# Redesigning a minibinder against an AsnC family regulator

The target was an AsnC family transcriptional regulator from the Natrialbaceae, or possibly one domain of it.

Target sequence: MSNTSTQVRKLDALDLEILAVLTNNPLWKQKLYETLGKKSIQTIGRRVNDLQDGDLLASCILSPNSLNRDLVIGYKTTDRGRTALEQHHICQAAGCGKIVVDGEDHVHEFTTAADYFDTDTTD

Starting binder, a 68-residue helical miniprotein: NRLLAAMVAYADERGPGARIMRRFLQMAEDQEIPGTDRALRRHFREFARENADSPEMREALRRFRRYL

Computed backbone of the complex, before any changes:
Amino acid sequence: MSNTSTQVRKLDALDLEILAVLTNNPLWKQKLYETLGKKSIQTIGRRVNDLQDGDLLASCILSPNSLNRDLVIGYKTTDRGRTALEQHHICQAAGCGKIVVDGEDHVHEFTTAADYFDTDTTD
Amino acid sequence: NRLLAAMVAYADERGPGARIMRRFLQMAEDQEIPGTDRALRRHFREFARENADSPEMREALRRFRRYL
Repeated sequence: MSNTSTQVRKLDALDLEILAVLTNNPLWKQKLYETLGKKSIQTIGRRVNDLQDGDLLASCILSPNSLNRDLVIGYKTTDRGRTALEQHHICQAAGCGKIVVDGEDHVHEFTTAADYFDTDTTD
Repeated sequence: NRLLAAMVAYADERGPGARIMRRFLQMAEDQEIPGTDRALRRHFREFARENADSPEMREALRRFRRYL
């Protein structure tokens, strides 16, 4: 029974925000925590690990030129993580924020999680 | 070639060995352990002793035996 749950796993808002942030640039755990501005760093670390279990994030090595150590682990969103961002939809109605996956019903207007968290719109 | 690179690549695999490797790597970063093979080997051995009763740890140790 190792792969019977092959449908897109429903992710919550924190998962989707993490994926969206890490699509733009790989970040290490502390910087990701600072960028999100929510939850504890321990919670962020656990979510990153869980997203890696699902092959939605991958690790990479970052070179910390200004630090006295060589080990900085970064995280980046995989192709499967980008697909998840496109398959999850977030209600655009003010105050709603409901998340649905392709094929679910909802009465409000939706946008993809990728568009909802898109930071390139800042001007 | 480098142990760090091998550990990071393994951490991206699927399975319980990869999951405990990801935990080691997060701990190592939190504690600012140097990324040299010597420091990583020493601290990974310590981590493995602390998790000696874990089947996940045994799986990771089987993969990394020749580095240790």

The site on the target combined a polar helix face (Gly45, Asn49, Gln52, Asp53) with strands carrying Ala58 to Ile61, Val72 and Ile73. Lys29, Arg69 and Leu71 lay alongside. The binder's first helix rested on the strands, while its second ran from the polar face to Ile73.

All structures and binding changes here were computed, and none was measured. Each mutant was made from the best design so far, called the parent, and compared with it. Substitutions always refer to the binder.

## E29I

With E29I present, the binder's predicted hold on the target loosened sharply. Binder Glu29, in the second helix, had rested against the target's Val72 and Ile73 and hydrogen-bonded to the Ile73 backbone. The mutant could not be placed reliably. Isoleucine might seem suited to such greasy neighbors, but its side chain cannot make that bond, which probably mattered.

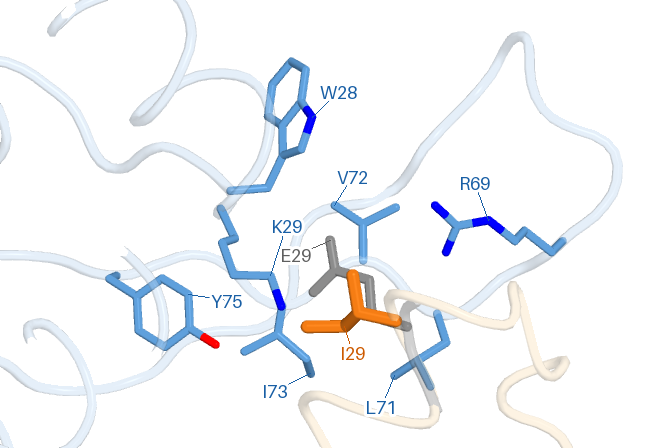
E29I laid onto the parent's pose near target Val72 and Ile73, with the old side chain gray, the new one orange and target residues blue. Only one of the repeated predictions is pictured each time, with dashes for its possible hydrogen bonds; the text goes by what most predictions agree on, which may be fewer bonds.

## Q26N

The predicted outcome of Q26N was a large loss of binding. Gln26, in the binder's second helix, had hydrogen-bonded to target Lys29 and the backbone of Gly45. Asparagine keeps the amide but is one carbon shorter, so it may have lacked the reach. No dependable model of the complex emerged.

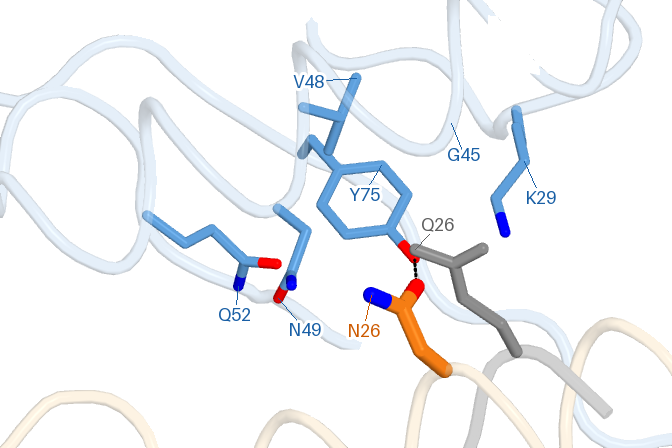
Q26N with target Lys29, Gly45 and Asn49.

## R19N + R22S + E32K + T36R

According to the prediction, R19N + R22S + E32K + T36R made the binder far worse at holding the target. Binder Arg19 and Arg22 had both formed salt bridges to target Asp53, and Arg19 another to Asp50. The binder's loop residues Glu32 and Thr36 had made little or no contact. Losing the arginines is a plausible cause, but the pose was uncertain and the four changes could not be separated.

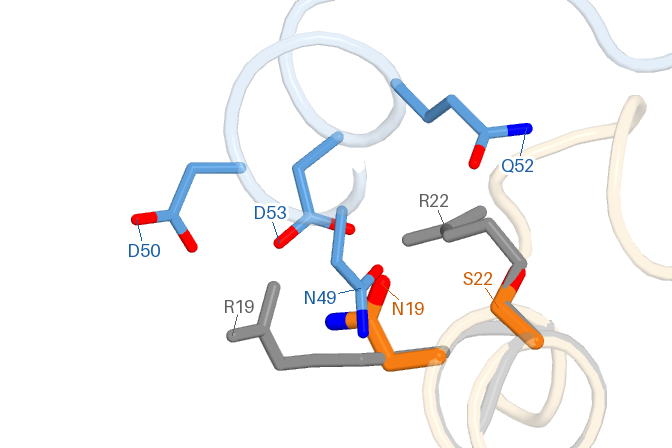
R19N and R22S laid onto the parent's pose near target Asn49, Asp50, Gln52 and Asp53.

## E29Q

Once E29Q was introduced, the binder was expected to bind more tightly. Gln29 kept the glutamate's contacts with target Val72 and Ile73, including the hydrogen bond. It also touched target Trp28, and its own backbone bonded to target Arg69. A neutral amide can donate as well as accept hydrogen bonds, which may suit an exposed backbone. This mutant became the parent.

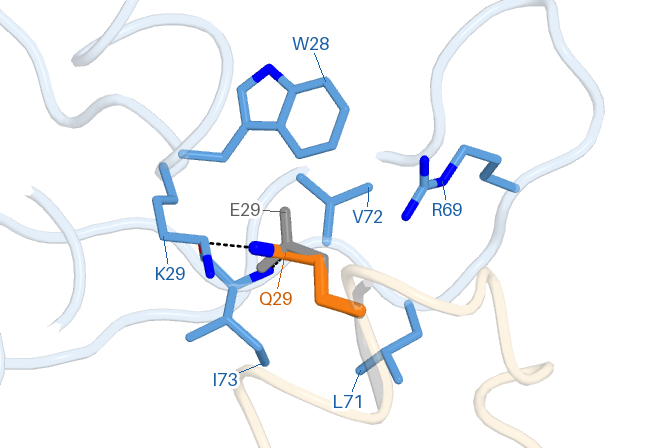
E29Q with target Trp28, Arg69, Val72 and Ile73.

## D12Y + R14A + R19L + E32K

Mutant D12Y + R14A + R19L + E32K had greatly diminished predicted binding. Asp12, in the binder's first helix, had hydrogen-bonded to target Gln52 and the Ser59 backbone. Binder Arg14 and Glu32 had formed salt bridges with target Asp55 and Arg69, respectively, while Arg19 only grazed the target in this parent. Several polar links were removed together, and without a trustworthy pose none could be singled out.

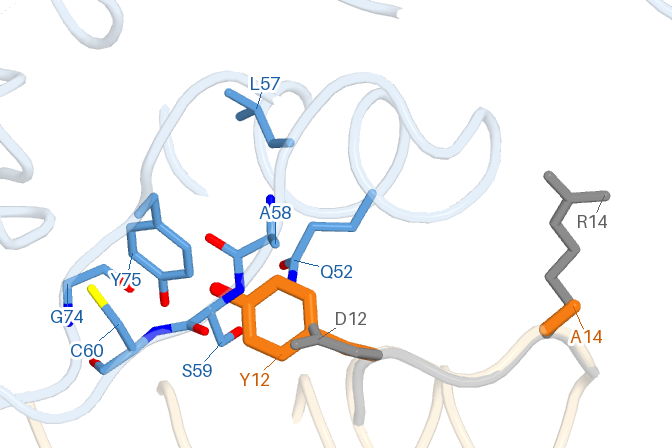
D12Y and R14A laid onto the parent's pose near target Gln52, Ala58 and Ser59.

## V8Q

Given V8Q, the modelled grip on the target weakened severely. Val8, in the binder's first helix, had nestled against target Ser59 and Ile61. The mutant found no convincing placement, suggesting that a longer, polar side chain fitted poorly where a compact hydrophobic one had been.

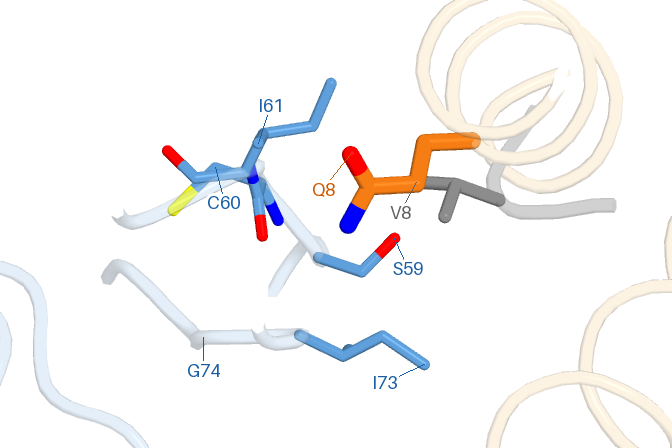
V8Q with target Ser59, Cys60 and Ile61.

## A28N

For A28N, the computed result was a loss of binding. Ala28, in the binder's second helix, had only brushed target Leu71, and Asn28 made no lasting contact. Elsewhere, binder Val8 gained target Cys60, but Leu4, Asp12 and Arg22 lost contacts with the target's Leu71, Gln52 and Asn49, respectively. Asparagine favors helices less than alanine does, so the effect may have been indirect.

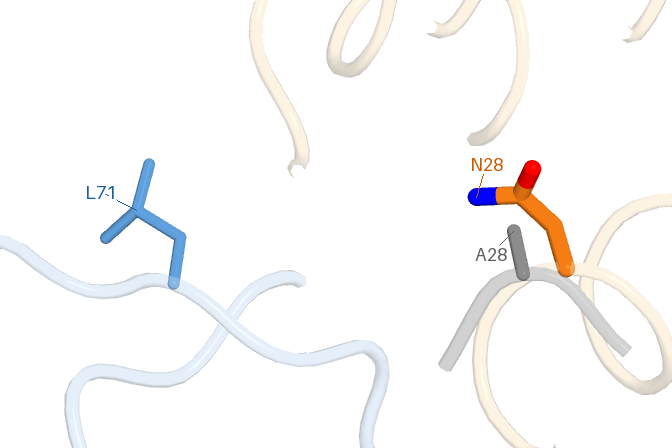
A28N beside target Leu71.

## R22K + Q26W

The prediction was that R22K + Q26W left the binder about as good at holding the target. Binder Lys22 kept the salt bridge to target Asp53, though not the hydrogen bond to Asn49. Trp26 lost glutamine's bond to the target's Gly45 backbone but spread across Lys29, Ile44, Gly45, Val48 and Tyr75. Binder Gln29 traded its links to target Val72 and Ile73 for Lys29 and Tyr75. Gains and losses apparently balanced, and the parent was kept.

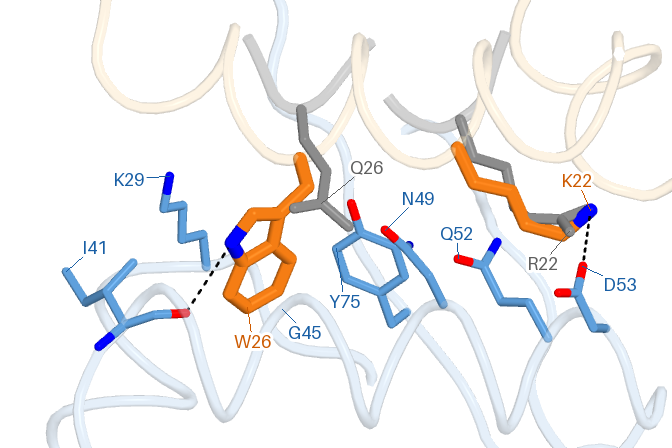
R22K and Q26W with target Lys29, Gly45, Asn49, Asp53 and Tyr75.

## D12F + G35S

With D12F + G35S in place, the binder was predicted to bind much more loosely. Phenylalanine's side chain cannot reproduce the bonds from binder Asp12 to target Gln52 and Ser59. Gly35, in a binder loop, had only skimmed target Asp70 and Leu71. The pose was unreliable, and although a ring at position 12 was again suspect, the serine may have contributed.

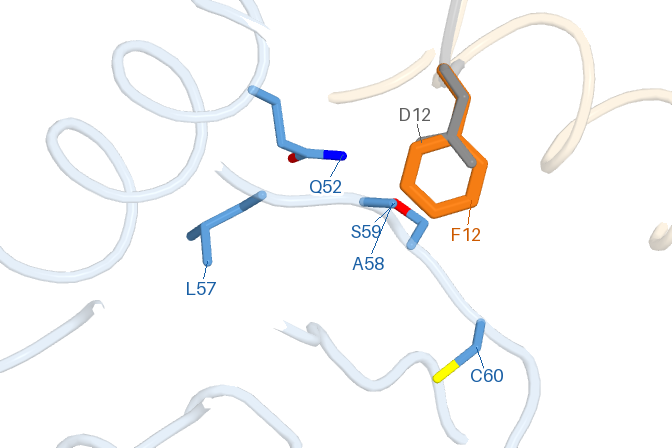
D12F laid onto the parent's pose near target Gln52, Ala58 and Ser59.

## A28H

Mutant A28H showed reduced binding in the model. Binder His28 lost alanine's faint touch on target Leu71 and found no stable partner. Binder Arg22 let go of target Asn49, while Gln26 picked it up, and Leu4 and Val8 each gained strand contacts. These mixed shifts did not clearly explain the decline.

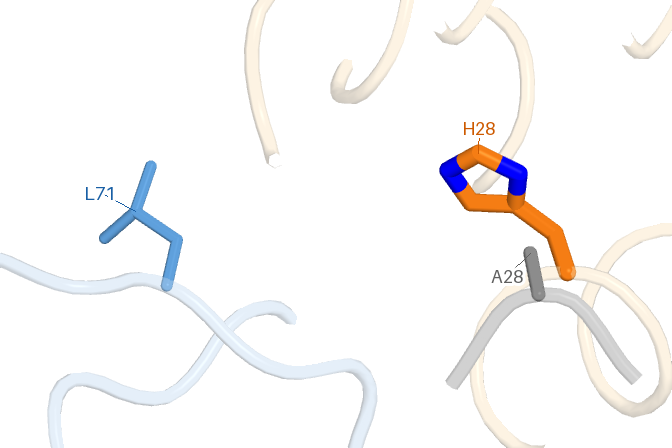
A28H beside target Leu71.

## D30N + E32S

When D30N + E32S was present, the expected hold on the target slackened greatly. Binder Asp30 had paired with target Lys29, and binder Glu32 with target Arg69. Neutral replacements cannot form those salt bridges, and the complex could no longer be modelled with confidence. This basic edge of the site probably favors acidic partners, though neither change was tested alone.

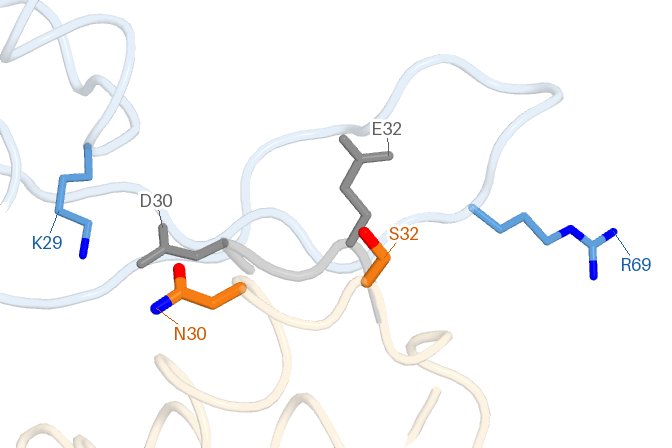
D30N and E32S with target Lys29 and Arg69.

## D12P + L40V

The computed effect of D12P + L40V was a steep drop in binding. Proline lacks the hydrogen-bonding side chain of binder Asp12 and tends to disrupt helices. Leu40, in the binder's third helix, had made only glancing contact with target Leu71, but shortening it could have affected the fold. Proline seemed the likelier cause, with no credible pose to confirm it.

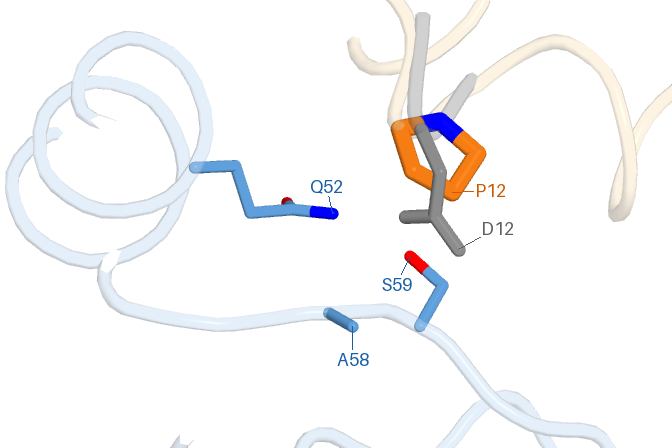
D12P laid onto the parent's pose near target Gln52, Ala58 and Ser59.

## R22Q + Q26Y

By the prediction, R22Q + Q26Y made the binder much poorer at holding the target, and its position became uncertain. Binder Gln22 could not replace arginine's salt bridge to target Asp53, and Tyr26 removed the amide that had bonded to target Lys29 and Gly45. Since a ring at position 26 had been tolerated alongside Lys22, the lost charge may have been responsible, although tyrosine need not behave like tryptophan.

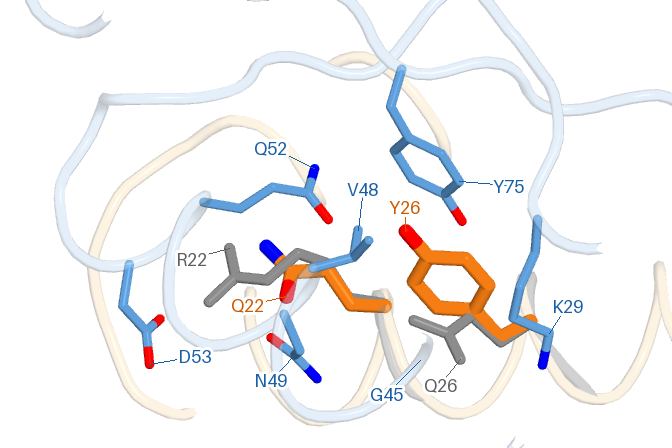
R22Q and Q26Y laid onto the parent's pose near target Lys29, Gly45, Asn49 and Asp53.

## Q29E + G35L

After Q29E + G35L was introduced, the binder was predicted to bind more tightly. Binder Leu35 lay against the target's hydrophobic Leu71, Val72 and Ile73, a stretch that glycine had scarcely reached. The restored Glu29 made only light contacts, and binder Leu4 and Asp12 lost their links to target Leu71 and Gln52, respectively.

Because Q29E undid the earlier substitution, this mutant differed from the starting binder only by G35L. That points to the leucine as the source of the gain. It became the new parent.

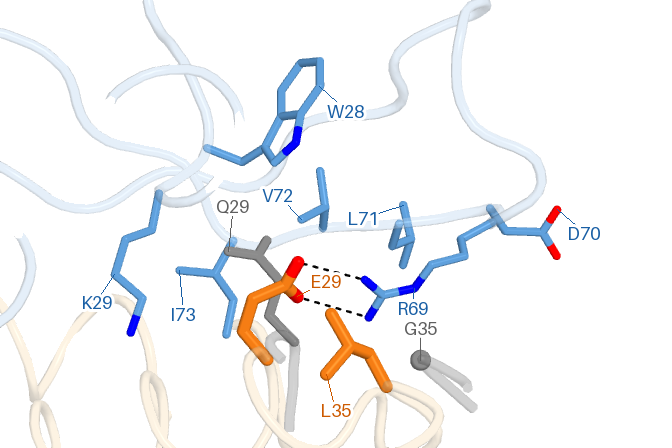
Q29E and G35L with target Arg69, Leu71, Val72 and Ile73.

## Q26N with Leu35 present

Mutant Q26N, made from the new parent, had sharply diminished predicted binding. Binder Asn26 bonded to target Asn49 and Tyr75 instead of Lys29 and Gly45. Binder Arg14 gained a salt bridge to target Asp55, but Val8 and Asp12 both lost Ser59, and Asp12 also left Ala58. The shorter side chain may have drawn the binder out of register.

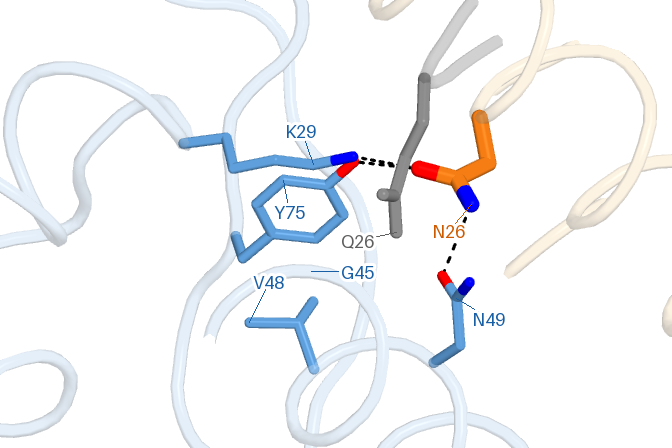
Q26N with target Lys29, Gly45, Asn49 and Tyr75.

## L4N + A5R + D12N + E59R

With L4N + A5R + D12N + E59R present, the modelled hold on the target tightened. In the binder's first helix, Asn4 still touched target Ile61, and Arg5 remained as marginal as alanine had been. Asn12 kept the bond to the target's Ser59 backbone and sat more closely against that residue. Binder position 59, in the fourth helix, had no regular contact before or after. The hydrogen bond to target Asn49 passed from binder Arg22 to Gln26.

These modest changes did not reveal which substitution helped. All four were carried forward.

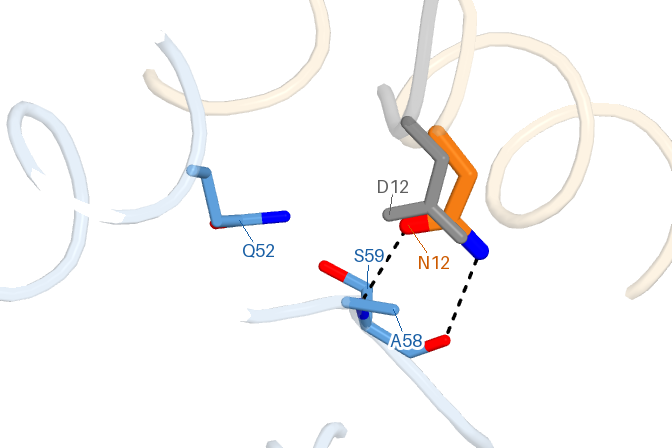
D12N with target Gln52, Ala58 and Ser59.

## The final design

That mutant was the best overall, with a confidently modelled interface and far better predicted binding than the start. It carried L4N + A5R + D12N + G35L + E59R.

Final sequence: NRLNRAMVAYANERGPGARIMRRFLQMAEDQEIPLTDRALRRHFREFARENADSPEMRRALRRFRRYL

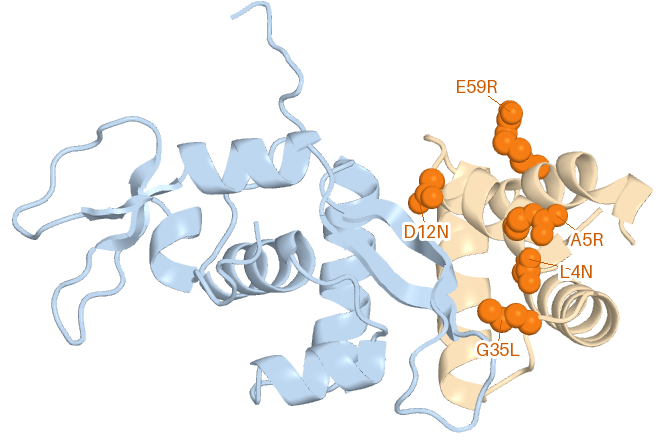
The whole final complex, with the target pale blue, the binder pale orange and side chains that differ from the start as orange spheres.

## What this target wants from a binder

The predictions favored hydrophobic side chains on the target's strands: a compact valine at binder position 8 against Ile61, and leucine at 35 across Leu71 to Ile73. Where the target offered its backbone, they favored polar partners of the right length. That meant Asn or Asp at binder position 12 for Ser59, Gln at 26 for Gly45, and Glu or Gln at 29 for Ile73. Tryptophan at 26 was tolerated together with Lys22.

They also favored keeping complementary charges, though this evidence came from combined substitutions. Basic residues at binder positions 14, 19 and 22 faced the target's Asp55 and Asp53, while acidic ones at 30 and 32 faced its Lys29 and Arg69.

The clearest things to avoid in the binder were Gln at 8, Asn at 26 and Ile at 29, followed by Asn or His in place of Ala28. Aromatic residues or proline at 12 also looked unfavorable, although they were only ever tried alongside other changes.